# An antibody Fv against a DUF2288 domain-containing protein

The starting design is an antibody Fv that sits over a helix and its neighboring strands and loops in a DUF2288 domain-containing protein from Pseudomonadota. All structures and outcomes here are computed predictions, and real binding may differ.

Target: MSEAQSPSPLYLKLLAETAQIGWSELERFFARGVLLKVARDLDLVSVAESVASDDTKQVAKWLAAGLLERVQAETATDFAARDPELWAVVVSPWVCVQERSGAPS

Starting design: VH: EVQLQQSGAEVVRSGASVKLSCTASGFTISESTIHWVKQRPEKGLEWIGWIFAGGLSRYVPKFQGKATMTADTSSNTAYLQLSSLTSEDTAVYYCNANVFENGEVKEYWGQGTLVTVSA VL: DIVMTQSQKFMSTSVGDRVSITCKASQNIDSYLAWYQQKPGQSPKLMIYSASTRATGVPDRFTGSGSGTDFTLTISNMQSEDLADYFCQQDGQFPFTFGAGTKLELK

Predicted complex (target, then binder):
Amino acid sequence: MSEAQSPSPLYLKLLAETAQIGWSELERFFARGVLLKVARDLDLVSVAESVASDDTKQVAKWLAAGLLERVQAETATDFAARDPELWAVVVSPWVCVQERSGAPS
Amino acid sequence: EVQLQQSGAEVVRSGASVKLSCTASGFTISESTIHWVKQRPEKGLEWIGWIFAGGLSRYVPKFQGKATMTADTSSNTAYLQLSSLTSEDTAVYYCNANVFENGEVKEYWGQGTLVTVSA
Amino acid sequence: DIVMTQSQKFMSTSVGDRVSITCKASQNIDSYLAWYQQKPGQSPKLMIYSASTRATGVPDRFTGSGSGTDFTLTISNMQSEDLADYFCQQDGQFPFTFGAGTKLELK
């Protein structure tokens, strides 16, 4: 097991581009099928970095484990109804989104 | 092979309704959003709205009340119903879908259905 | 609604030429711009998305550029199969809206 290194330039760029967003702003990406839900236990920016770097091995692992998934009807309906605190970063054509819950402000 | 097969051309009277179909093969519509697009030569392309099987949908405001989108997952078919037809509704209507395959999203279009509204 | 303007409705060209089609958005849409090709009797085909990314299977001679409000589709080394209508479309804000199109014609 290796320890985490200093953040890459790409990580820092994606971190700076990560923003809080409401479902109404994400709907257009859901409509295009490019909205990816990131599990609450993962670091959103690290997932975005792997997607941006075309790290197909790591992305495939998360998809198989259900830790990363294309947003489907159940999740979209839930987000539209609850309008929860969502954070997102764009990795064209994809948009990675994560719900923040239980986090102190 | 992914394909969207649309129903045949319609000639309908003003004031009537028509229901158009869009049948998917090569993917399951419950996994994709289905979009409907209207095309008239002088007006170009207009987005009507989208539907995701399971009831989530959005309409462009000008088409609310005019268009009704539904989907039937058992027949893998999406529907567009147009009501209270006028000459303004004479157009070609397309469905399209964004299909996830092999790690990417690809956009597929049906062949279009011509609707002609007669007086 | 965001208005997409394609100022040239027709353009005459020849095989081998370099053709540039322009599209202007009525407000900033960042890079949320697509280009579609449509041939007579056919449905639209996505060529470029996100302003500059070619869709799978689209030849390298198609290049998209621009951001903000001004966008260009360039076809280098024009081929006869490239004769079609070309539409820009914004997907940065719902409702998605299309330009009126530019038809490429052979001289």

Numbering runs sequentially along each chain. Binder residues are marked heavy or light, and all others belong to the target.

Heavy Thr33, Trp50, Phe52 and Leu56 gather around target Phe30, while heavy Thr33 and His35 hydrogen-bond to the backbone of target Ala31. Heavy Arg58 forms a salt bridge with target Glu27, and heavy Glu107 and light Asp91 do so with target Arg32. The CDR-H3 loop extends to target Val34, Arg70 and Trp94, and the light chain also meets target Arg28, Phe29, Ser92 and Pro93.

Round 1. Heavy p.Phe100Met replaces a CDR-H3 ring lying against target Arg70 and Trp94. In predicted binding, the variant is impaired relative to the starting design. Methionine keeps both neighbors, so the contacts do not explain the loss, though a flexible chain may fit less snugly in this setting.

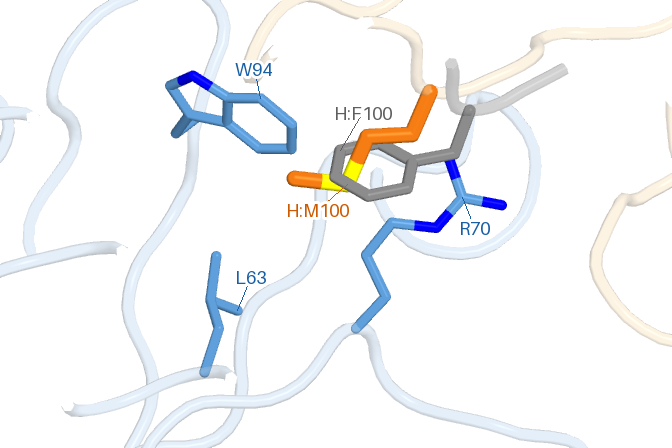
Heavy p.Phe100Met, with the old side chain gray, the new one orange, and target Leu63, Arg70 and Trp94 blue. Dashes in these pictures mark polar contacts in a single prediction; the text follows the consensus of the predictions, so the two can differ.

Round 2. Heavy p.Trp50Ile alters the CDR-H2 residue spanning target Glu27, Phe30 and Ala31. The change makes predicted binding weaker. Isoleucine reaches only Ala31, and heavy Leu56 leaves target Ala76, although light Phe96 gains contact with Ala31. The broad indole probably covers the helix as a smaller side chain cannot.

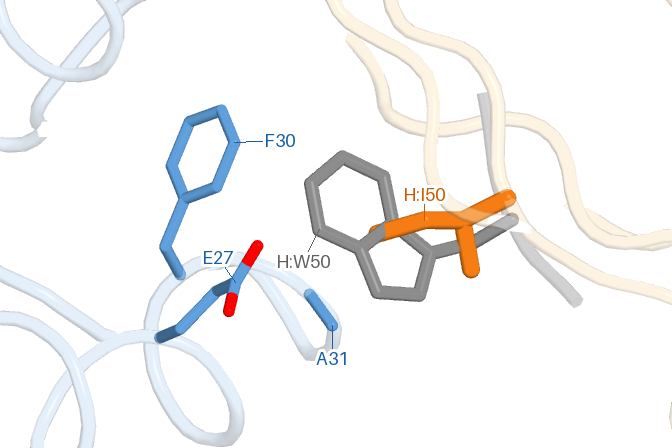
Heavy p.Trp50Ile beside target Glu27, Phe30 and Ala31.

Round 3. Heavy p.Trp50Lys replaces the same indole, while light p.Ser50Leu replaces a serine hydrogen-bonded to target Ser92. For this binder, the modelled association is strongly disfavored relative to the starting design. No reliable bound arrangement emerges. Lost aromatic packing and a lost hydrogen bond are both plausible causes.

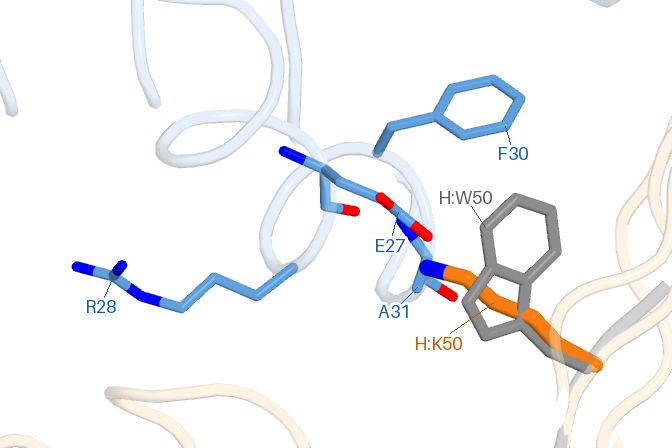
Heavy p.Trp50Lys, laid onto the earlier design's pose, with target Glu27, Arg28, Phe30 and Ala31.

Round 4. Heavy p.Phe52Ile changes a ring touching target Phe30, Gln72 and Ala73, and heavy p.Glu107Lys reverses a charge paired with target Arg32. In this variant, the binder's predicted hold is far weaker, and its placement is uncertain. Repulsion between lysine and Arg32 is a reasonable suspect, but neither change is tested alone.

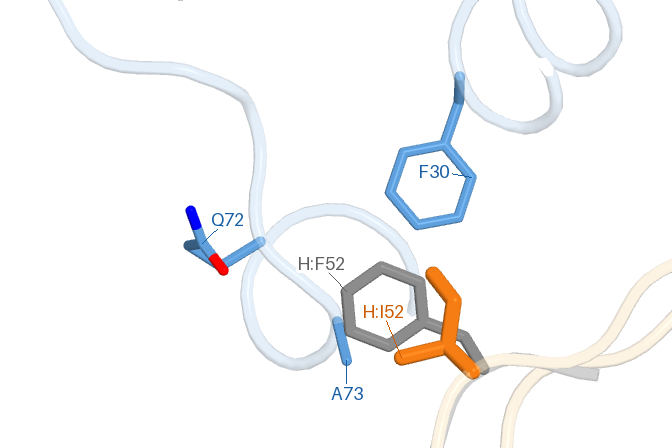
Heavy p.Phe52Ile with target Phe30, Gln72 and Ala73.

Round 5. Heavy p.Phe52Leu revisits that ring, together with light p.Phe96Trp at a CDR-L3 residue resting on target Arg28 and Arg32. If both were made, binding would be expected to suffer, so the starting design stays. Leucine loses Gln72, and tryptophan trades Arg32 for Ala31. Hydrogen bonds to target Glu27 and Arg28 appear elsewhere, but heavy Thr33 and Trp50 lose their packing against Ala31, perhaps displaced by the larger ring.

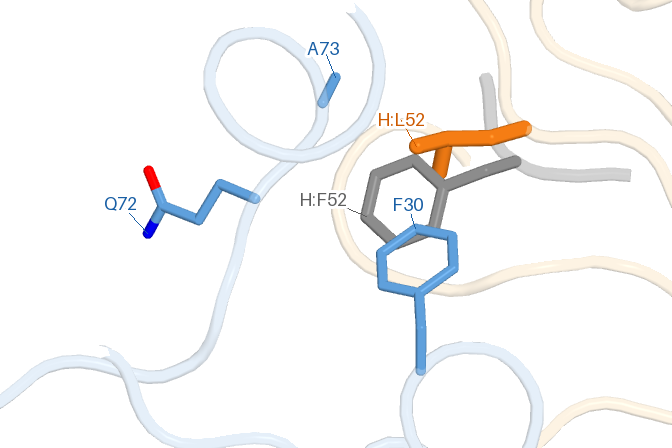
Heavy p.Phe52Leu with target Phe30, Gln72 and Ala73.

Round 6. Heavy p.Gly103Phe adds a side chain where CDR-H3 only grazes target Trp94. In predicted binding, the variant is improved, and it becomes the best design so far. The ring lies against target Leu36, Val51, Val59, Leu63 and Trp94. The gain likely comes from burying a hydrophobic patch that glycine leaves uncovered.

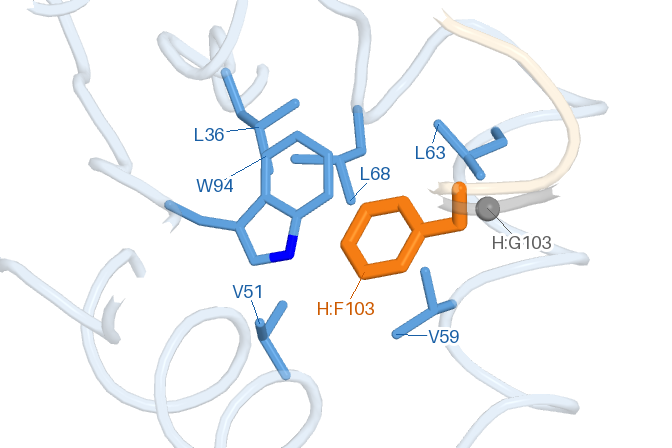
Heavy p.Gly103Phe among target Leu36, Val51, Val59, Leu63, Leu68 and Trp94.

Round 7. Heavy p.Ser30Asn alters a CDR-H1 residue in marginal contact with target Gln72. The change makes computed binding little different and is not kept. Asparagine stays just as peripheral, apparently finding no new partner.

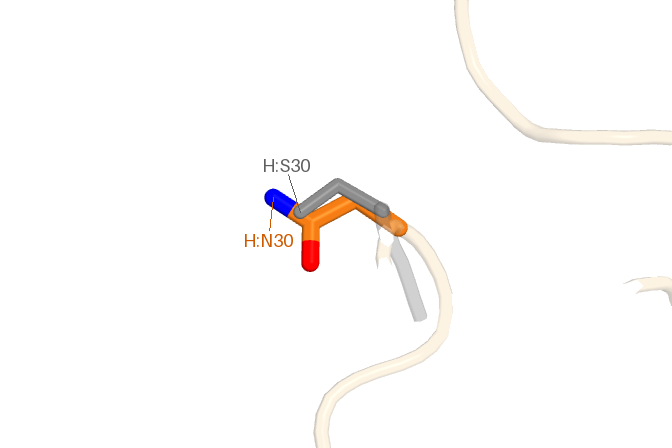
Heavy p.Ser30Asn, with no target residue near enough to draw.

Round 8. Heavy p.Phe100Trp enlarges the ring beside target Arg70 and Trp94. For this binder, the predicted association is roughly on par with the best design so far, which is retained. Tryptophan keeps both contacts and adds target Leu36. Heavy Phe103 already covers that leucine, so touching it may add little.

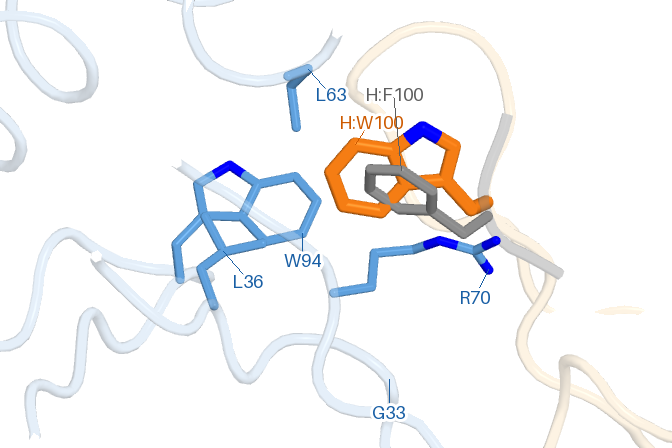
Heavy p.Phe100Trp with target Gly33, Leu36, Leu63, Arg70 and Trp94.

Round 9. Heavy p.Ser30Ala removes the hydroxyl from the serine that skims target Gln72. In this variant, the modelled hold is essentially unchanged, and serine stays. Alanine makes the same faint contact, suggesting, as asparagine does, that this position contributes little.

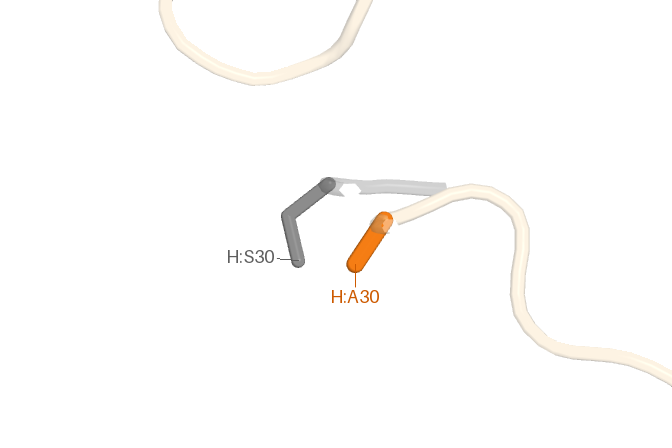
Heavy p.Ser30Ala, with no target residue within drawing distance.

Round 10. Heavy p.Phe100Met, at the ring against target Arg70 and Trp94, is combined with light p.Phe94Leu, at a ring against target Glu27 and Arg28. If both were made, binding would be expected to improve, and both are carried forward.

Each new side chain keeps its predecessor's partners. Heavy Asn98 gains a backbone hydrogen bond with target Arg70, and light Phe96 reaches target Ala31, suggesting that the interface settles more closely. Methionine alone is unfavorable in round 1, but heavy Phe103 is now present too, so the credit cannot go to either change.

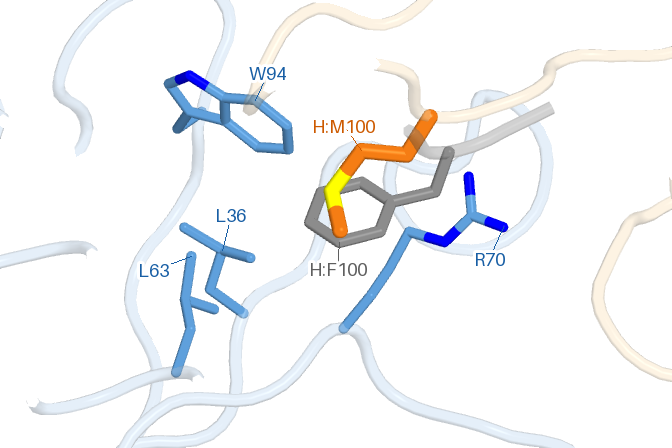
Heavy p.Phe100Met with target Leu36, Leu63, Arg70 and Trp94.

Round 11. Heavy p.Phe52Gly removes the ring against target Phe30, Gln72 and Ala73, while heavy p.Glu104Tyr replaces a residue just brushing target Trp94. In predicted binding, the variant is impaired. Glycine scarcely reaches Ala73, and tyrosine finds no lasting partner. Lost packing or a looser CDR-H2 could be responsible, though the tyrosine may share the blame.

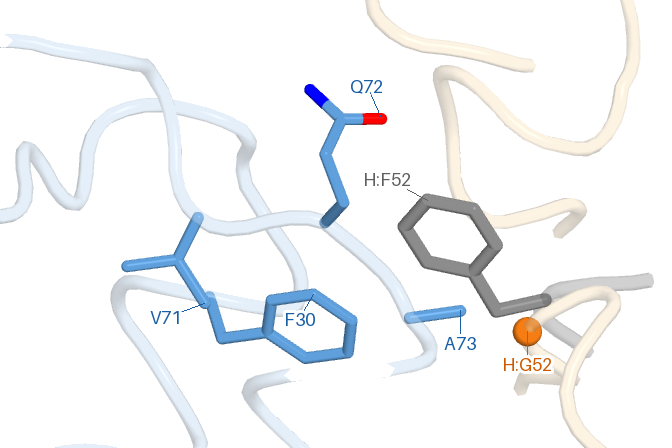
Heavy p.Phe52Gly with target Phe30, Val71, Gln72 and Ala73.

Round 12. Heavy p.Val105Ile lengthens a side chain on target Val34 and Trp94, and light p.Phe96Ala shortens one on target Arg28, Ala31 and Arg32. The pair makes modelled binding weaker. Isoleucine adds target Gly33, but alanine has no stable contact, and light Leu94 loses target Glu27. The space left beside the helix probably outweighs any added packing.

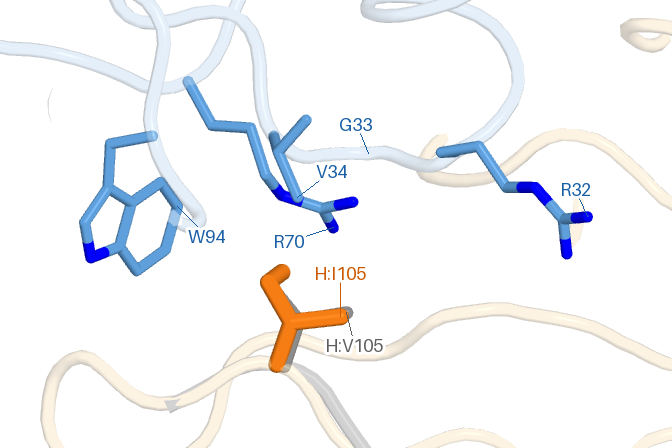
Heavy p.Val105Ile with target Arg32, Gly33, Val34, Arg70 and Trp94.

Round 13. Heavy p.Glu31Asp shortens a CDR-H1 residue whose backbone hydrogen-bonds to target Arg70. For this binder, the computed association is about level with the best design so far, and glutamate stays. The bond persists, presumably because a main-chain interaction depends little on side-chain length.

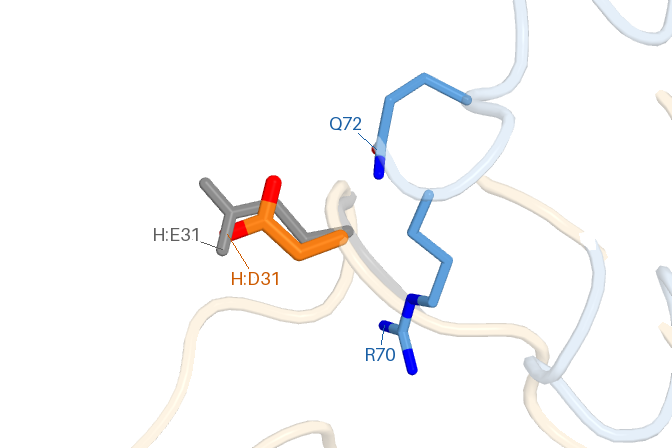
Heavy p.Glu31Asp near target Arg70 and Gln72.

Round 14. Heavy p.Phe52Ala puts a methyl group in place of the side chain touching target Phe30, Gln72 and Ala73. In this variant, the predicted hold is stronger, and the change is kept. Alanine retains only Phe30, so the contacts do not explain the gain. It may relieve crowding while restraining the loop more than glycine does. Isoleucine, leucine and glycine each come with a second change, so their rounds do not show that the ring is needed.

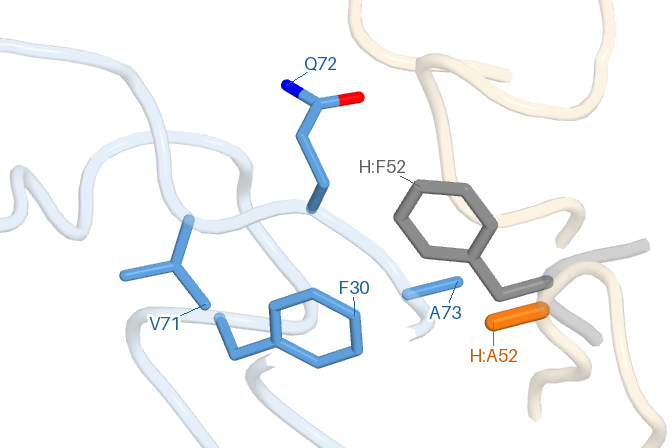
Heavy p.Phe52Ala with target Phe30, Val71, Gln72 and Ala73.

Round 15. Heavy p.Glu31Asp, at the backbone link to target Arg70, joins heavy p.His35Tyr, at a histidine that touches target Ala31 and bonds to its backbone. If both were made, binding would be expected to suffer severely. The Arg70 link survives, and tyrosine bonds to the backbones of target Ala31 and Arg32. Despite new contacts with target Ala73 and Thr77, heavy Trp50 loses a hydrogen bond to target Glu27, and heavy Val105 leaves target Val34. Since aspartate alone is about neutral in round 13, the likelier cause is tyrosine's bulk shifting the fit.

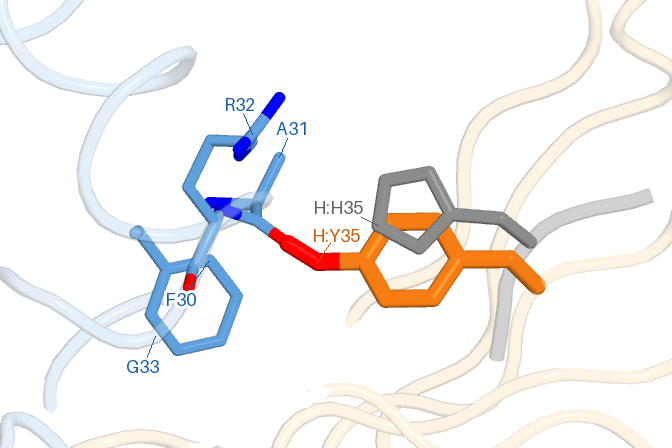
Heavy p.His35Tyr against target Phe30, Ala31, Arg32 and Gly33.

Round 16. Heavy p.Thr33Phe and heavy p.His35Trp enlarge residues that bond to the backbone of target Ala31 and rest on target Phe30 and Ala31, respectively. In predicted binding, the variant is greatly impaired. Phenylalanine touches target Phe30 and Gly33 but lacks threonine's hydrogen bond, while tryptophan keeps its bond and loses the packing. Heavy Trp50 again loses its bond to target Glu27. The space here is probably too tight for this pair of rings.

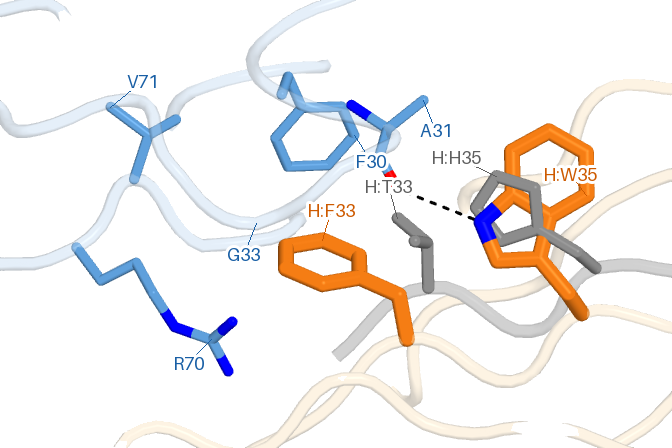
Heavy p.Thr33Phe and p.His35Trp with target Phe30, Ala31, Gly33, Arg70 and Val71.

The best design overall comes from round 14 and carries heavy p.Phe52Ala, p.Phe100Met and p.Gly103Phe with light p.Phe94Leu. It is predicted to bind far better than the starting design, and its interface is modelled with confidence.

Final design: VH: EVQLQQSGAEVVRSGASVKLSCTASGFTISESTIHWVKQRPEKGLEWIGWIAAGGLSRYVPKFQGKATMTADTSSNTAYLQLSSLTSEDTAVYYCNANVMENFEVKEYWGQGTLVTVSA VL: DIVMTQSQKFMSTSVGDRVSITCKASQNIDSYLAWYQQKPGQSPKLMIYSASTRATGVPDRFTGSGSGTDFTLTISNMQSEDLADYFCQQDGQLPFTFGAGTKLELK

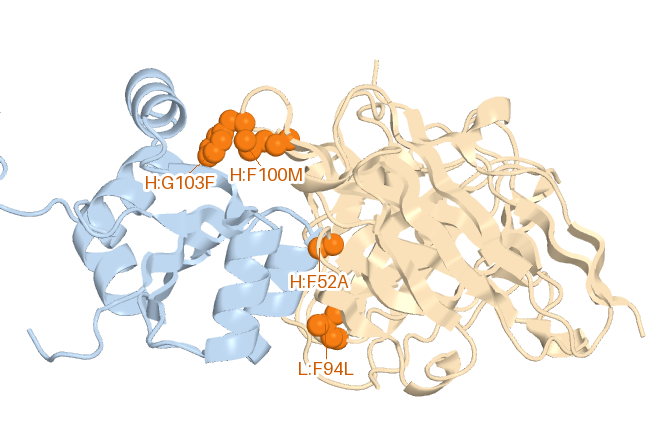
The final complex, with the target pale blue, the binder pale orange and the changed side chains as orange spheres.

Against this target, the predictions favor a close fit around the helix from Glu27 to Arg32. Aromatic side chains at heavy 50 and light 96 cover it, and compact hydrogen-bonding residues at heavy 33 and 35 meet its backbone. Heavy Arg58 and light Asp91 complement its charges, although the initial salt bridge from heavy Glu107 is not among the final contacts.

Beyond the helix, they favor a large hydrophobic residue at heavy 103, facing the patch around target Leu36 and Trp94, with heavy Val105 alongside. Alanine is preferred to phenylalanine at heavy 52, and heavy Met100 is supported only in company with light Leu94 and heavy Phe103. Modest changes at heavy 30 and 31 offer little. The predictions argue against shrinking heavy Trp50 and, on the evidence of paired changes, against bulky rings at heavy 33 and 35, a much smaller or larger residue at light 96, and a positive charge facing target Arg32.